# Reading a binder interface on ORF 135

The surface of ORF 135 covered by this binder is mostly helical, with nonpolar side chains lying among many charged ones. The binder is a three-helix miniprotein of 73 residues.

Target sequence: MSDANKDIRETIWEYQVSYSELYRELGWPCGYSTLTNRINGDIALSSSKKQQIKESCERILKRRKLVDRLQAISQRELRSYIKNHGVKMQDIAKEIGISNSALSWCLTGKSKLTDKRRRDIIDAVDKIHKEQNYG

Starting binder: SSEAEREYWRRFRRKVEEIVREALEGDDPELLEQVLAVLKSRRRDAAAEGDWEDVRELASLIREVRRAMKKLQ

Predicted starting complex, target first:
Amino acid sequence: MSDANKDIRETIWEYQVSYSELYRELGWPCGYSTLTNRINGDIALSSSKKQQIKESCERILKRRKLVDRLQAISQRELRSYIKNHGVKMQDIAKEIGISNSALSWCLTGKSKLTDKRRRDIIDAVDKIHKEQNYG
Amino acid sequence: SSEAEREYWRRFRRKVEEIVREALEGDDPELLEQVLAVLKSRRRDAAAEGDWEDVRELASLIREVRRAMKKLQ
């Protein structure tokens, strides 16, 4: 059984792009489920539509790389900061007033990490570390 | 603290300025447009959360990027 859209699904997979990101980037005049059904379905997308999908994936990846550069401190750097100061996650969460799960999700990329939240975490780490070692 | 907050924005500003310099040296207005789009998105997120100091900082950086864009036009 031939799969007329396997090539484009492999492209989307290689770029690690979600269907929701792709939908927002493409701007096609269809619903979200219509897009996903077309990509996963039996009806071949035209080569023009496949090229649009590929170009959208390329733009998304380029934007992700730029977003990573445009951070005062990355999620990885922030996790290292916490570890290097010997501060427990539960103490940080308590200090900034969120659940342990919410903090973990921010630090692992499962939730958005705003600039203010990054500063709040840094401030909490600094305060707890000072209290542990000097006070 | 206020000093920690200023250091955070100095660090962020240095990252923005590095990329702007790259765009100017490379005659790359598309890169500046992309930086601008990222900063505008961050400003919208800050405004939605009521983070008005962040909105002010991002607006300042947006103005800097727009000035750089004019140099390439």

All structures and effects described here come from computation, not from experiment. Each candidate is made from, and compared with, the best design so far. Swaps are always in the binder.

## Candidate 1

Q: What does V35K, in helix 2, do?

A: It ranks far worse. V35 packs against target L66 and L70, whereas the lysine variant cannot be placed reliably. A charge probably fits badly against these nonpolar leucines.

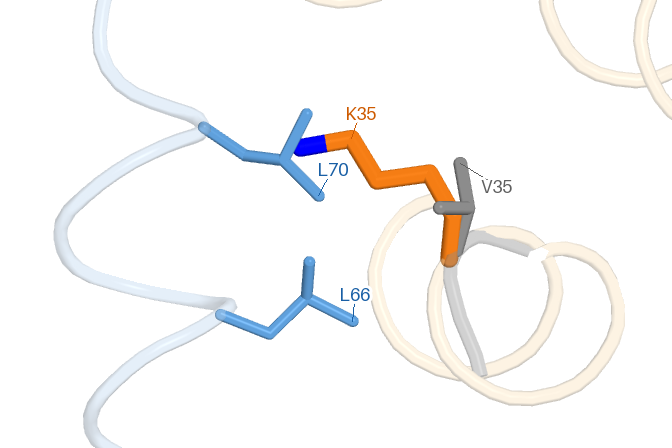
V35K overlaid on the earlier pose near L66 and L70, with the old side chain gray, the new one orange and target residues blue. Here and below, any dashes link polar atoms that lie close in one sampled model; the description keeps to bonds found in a majority of the models.

## Candidate 2

Q: How does E30D+D54E, in helices 2 and 3, fare?

A: The modelled interface deteriorates. Position 30 loses a marginal contact with target K62. D54 forms a salt bridge with target R119, but the longer E54 lies near target D115 instead. Repulsion between the acids may contribute.

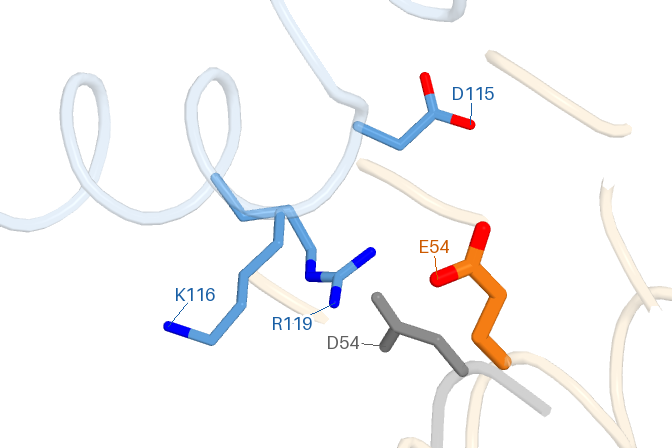
D54E with target D115, K116 and R119.

## Candidate 3

Q: What follows from Y8Q, in helix 1?

A: The ranking falls sharply. Y8 lies against target A72, D115, R118 and R119 and hydrogen-bonds to D115. With glutamine, no dependable pose emerges, suggesting that a flexible amide cannot replace the broad ring.

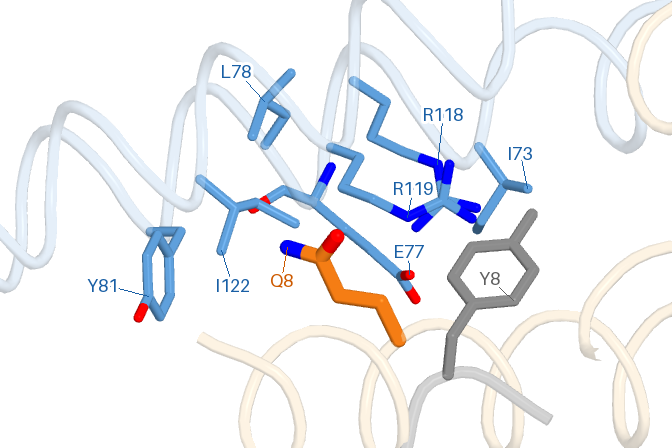
Y8Q with target I73, E77, Y81, R118 and R119.

## Candidate 4

Q: What is the effect of R42N, in helix 2?

A: This candidate ranks much worse. R42 hydrogen-bonds to the backbone of target L70 and pairs with target D115. The binder now sits differently, with N42 meeting target S74 and R76. Asparagine probably lacks the reach and charge to hold D115.

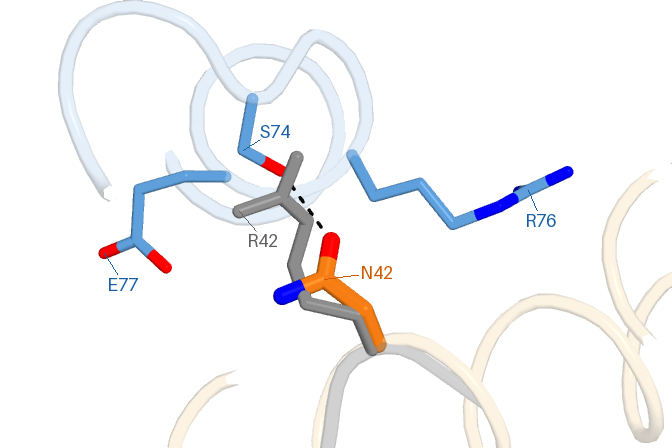
R42N with target S74, R76 and E77, the old binder overlaid on the new pose.

## Candidate 5

Q: How does E22L+R42M, in helices 1 and 2, compare?

A: The modelled interface deteriorates badly. The swaps remove the charges that pair binder E22 with target R69 and binder R42 with target D115, and the binder's position becomes uncertain. Either loss could be responsible.

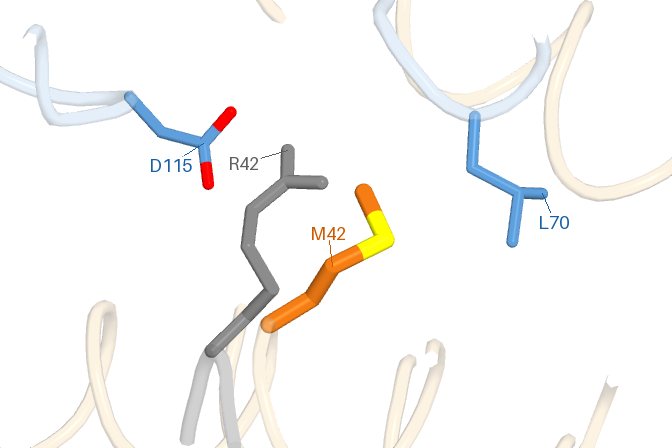
R42M overlaid on the earlier pose near target L70 and D115.

## Candidate 6

Q: What does D54A, in helix 3, do?

A: It ranks better and is carried forward. Position 54 gives up its salt bridge with target R119 and rests against target D115, where a small neutral group plausibly fits better than an acid. The pose also shifts: binder E5 pairs with target R118, Y8 moves its hydrogen bond to target S74, and the backbone of S1 reaches target D126.

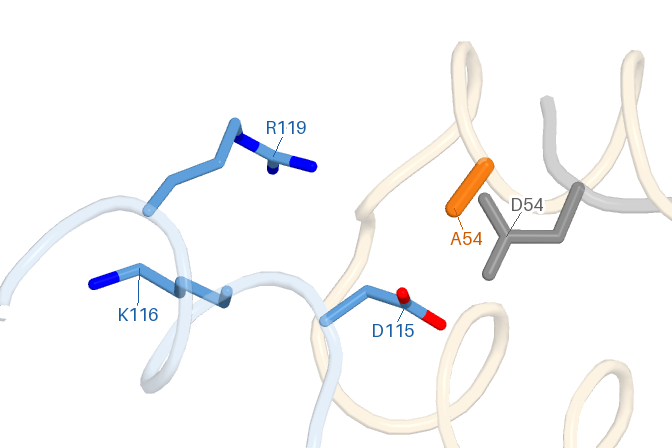
D54A with target D115, K116 and R119.

## Candidate 7

Q: How does D28N+Q34A, in a loop and helix 2, fare?

A: The ranking hardly moves, and neither swap is kept. D28 loses its salt bridge with target R63, while position 34 trades packing on R63 for a faint contact with target L66. The binder shifts, and new packing by its Y8 may offset the losses.

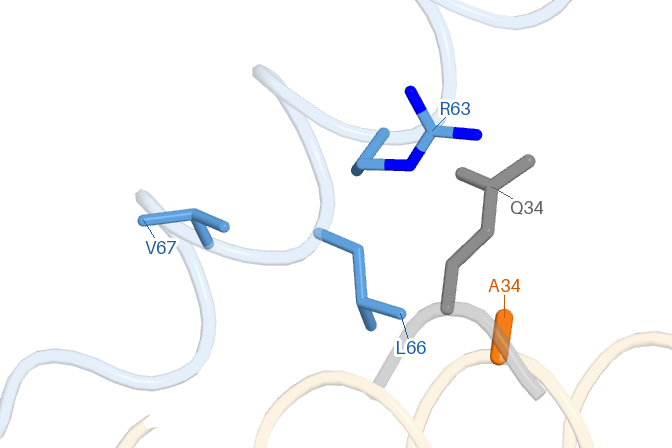
Q34A with target R63, L66 and V67.

## Candidate 8

Q: What comes of Y8K+E49W, in helices 1 and 2?

A: The pair ranks far worse. Y8's contacts with target S74 and R118 give way to lysine packing on target E77. E49 hydrogen-bonds to target T114, but in the shifted pose W49 lies against target Y81 and I122. Losing the ring fits the Y8Q result, though the bulky tryptophan may share the blame.

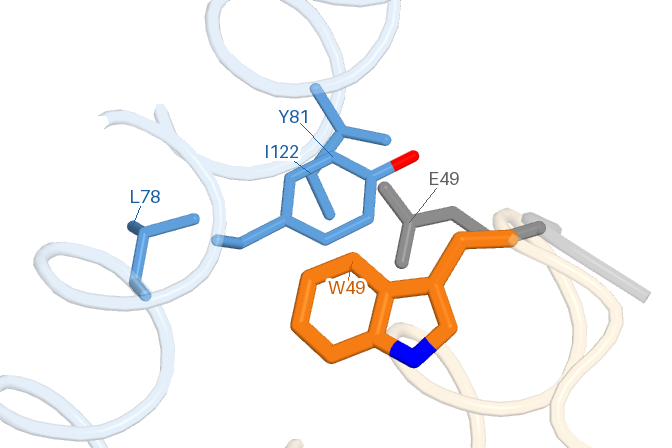
E49W with target L78, Y81 and I122, the old binder overlaid on the new pose.

## Candidate 9

Q: What happens with E5V+A54W, in helices 1 and 3?

A: A large deterioration follows. E5 pairs with target R118 and R119, whereas valine only grazes target I122. W54 loses alanine's contact with target D115 and finds no stable replacement. Lost charge pairing, added bulk or both could explain this.

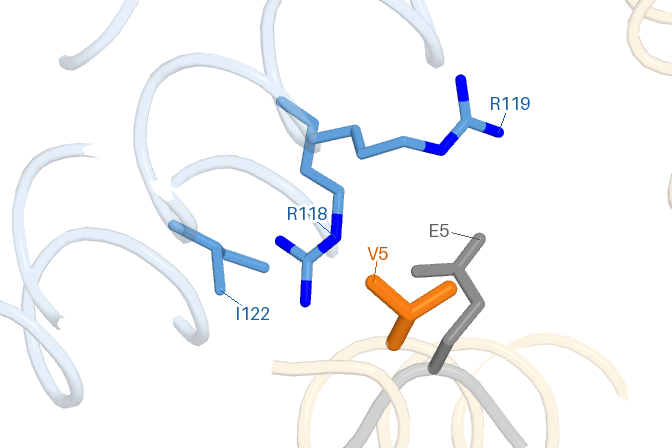
E5V with target R118, R119 and I122.

## Candidate 10

Q: How does E5Y+D51R, in helix 1 and a loop, compare?

A: It ranks much worse. Both original acids pair with target R119, and D51 also hydrogen-bonds to the backbone of target K116. The variant has no reliable placement. Removing acids and adding a positive charge probably conflicts with this basic stretch of the target.

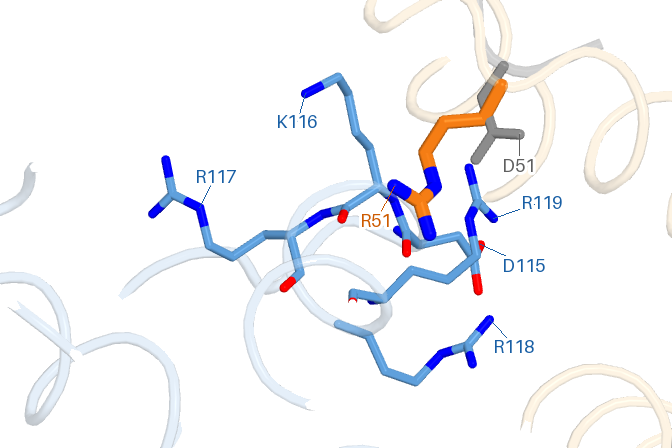
D51R overlaid on the earlier pose beside target D115 through R119.

## Candidate 11

Q: What does W9D, in helix 1, do?

A: The modelled interface deteriorates markedly. W9 packs against target D115, while D9 forms a salt bridge with target R118. Binder F12 and V35 also lose packing on target I73 and L70, respectively. The new charge pair apparently cannot make up for the large ring.

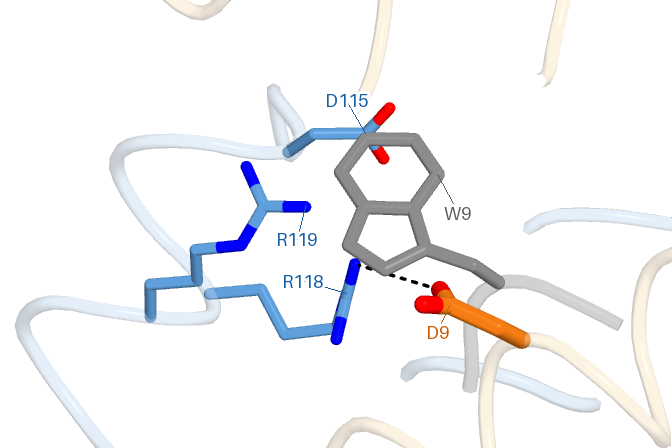
W9D with target D115, R118 and R119.

## Candidate 12

Q: What is the effect of R11K+S41E, in helices 1 and 2?

A: The modelled interface improves, and both swaps are kept. K11 preserves arginine's packing and salt bridge with target E77. S41 has no lasting contact, and E41 just brushes target K112. Its charge may suit that lysine, but these small differences do not clearly explain the gain.

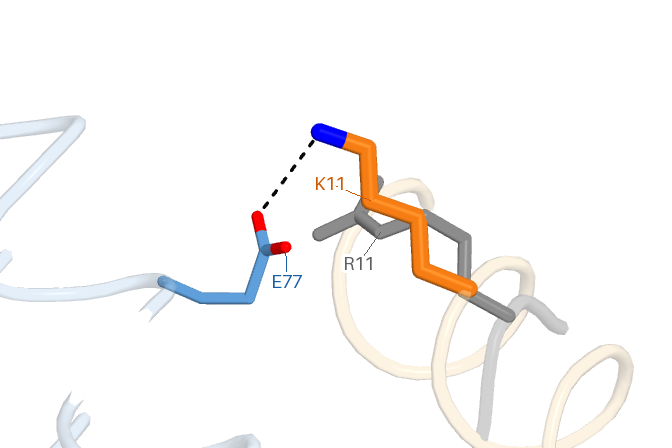
R11K with target E77.

## Candidate 13

Q: How does S1G+E41T, at the N-terminus and in helix 2, fare?

A: It ranks about level and is set aside. G1 keeps the hydrogen bond to target D126, which uses the binder's backbone and needs no side chain. T41 loses the faint contact with target K112, suggesting that it matters little.

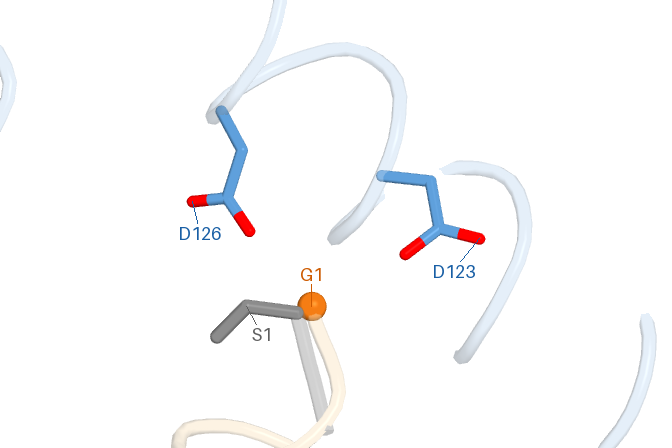
S1G with target D123 and D126.

## Candidate 14

Q: What follows from K15L+V38I, in helices 1 and 2?

A: This pair ranks better and joins the best design so far. K15 packs on target L70 and I73, and L15 adds target R69. V38 touches target Q71, and the larger I38 also reaches L70. Binder E18 gains a salt bridge with R69. Fuller nonpolar cover around L70 is a likely reason, although neither swap is tested alone.

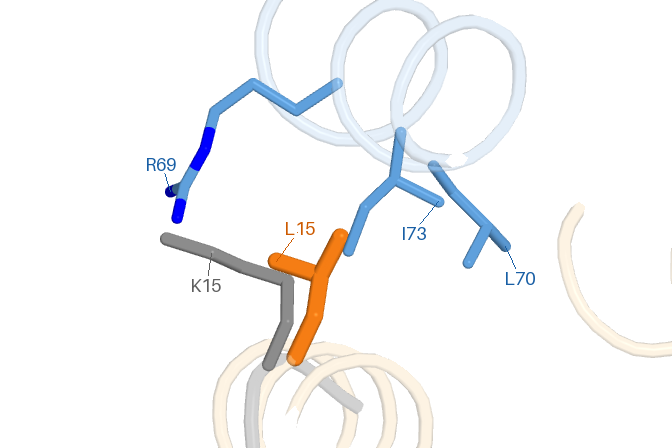
K15L with target R69, L70 and I73.

## Candidate 15

Q: What comes of E18D+E30Q, in helices 1 and 2?

A: The modelled interface is essentially unchanged, so the swaps are dropped. The shorter D18 loses the salt bridge with target R69, while Q30 packs on target R63 as E30 does. Neither that bridge nor the charge at position 30 appears essential.

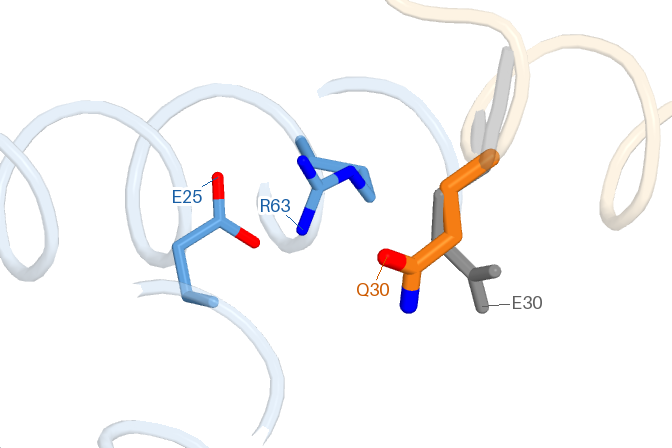
E30Q with target E25 and R63.

## Candidate 16

Q: How does F12Y+R42K, in helices 1 and 2, compare?

A: It ranks about the same and is not adopted. Y12 covers target L70 and I73, as F12 does. K42 keeps the salt bridge with target D115, losing both a hydrogen bond to target S74 and an unfavorable approach to target R118. Preserving the ring and the positive charge seems sufficient.

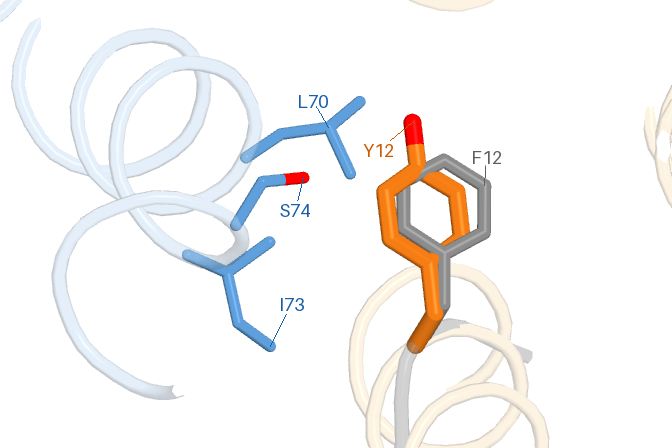
F12Y with target L70, I73 and S74.

## Candidate 17

Q: What does K11R+L15K, both in helix 1, do?

A: Restoring these starting residues ranks far worse. The pose shifts, and position 11 leaves target E77 for A72. Position 15 moves from target R69, L70 and I73 to Q71 and A72. Losing leucine's nonpolar packing is a plausible cause, but the swaps cannot be separated.

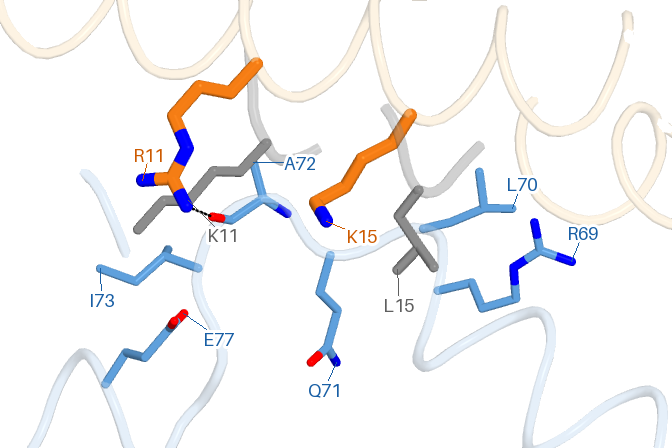
L15K and K11R with target R69 through I73 and E77.

## What this target wants

The overall best is candidate 14, which carries R11K+K15L+V38I+S41E+D54A. It ranks far better than the start, and its interface is predicted with confidence.

Final binder: SSEAEREYWRKFRRLVEEIVREALEGDDPELLEQVLAILKERRRDAAAEGDWEAVRELASLIREVRRAMKKLQ

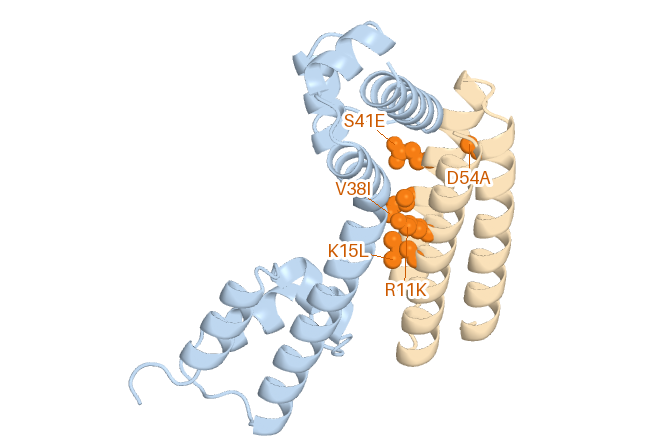
The final complex, with the target pale blue, the binder pale orange and side chains that differ from the start as orange spheres.

The predictions favor nonpolar cover over target L66, L70 and I73, supplied by binder F12, L15, I19, L31, V35 and I38. Tyrosine also appears acceptable at position 12. Beside this patch, they favor aromatic rings at binder positions 8 and 9, against target S74, R118 and D115.

Around these contacts, the models favor complementary charges: arginine or lysine at binder position 42 for target D115, and lysine at 11 for target E77. Acids at binder positions 5 and 51 suit target R118 and R119, though that evidence comes from paired swaps. Position 54 does best with small, neutral alanine, while positions 1, 18, 28, 30, 34 and 41 appear more forgiving.

The predictions argue against putting a charge into the nonpolar patch, giving up the ring at position 8 or 9, neutralizing position 42, or placing an acid or a bulky side chain at position 54.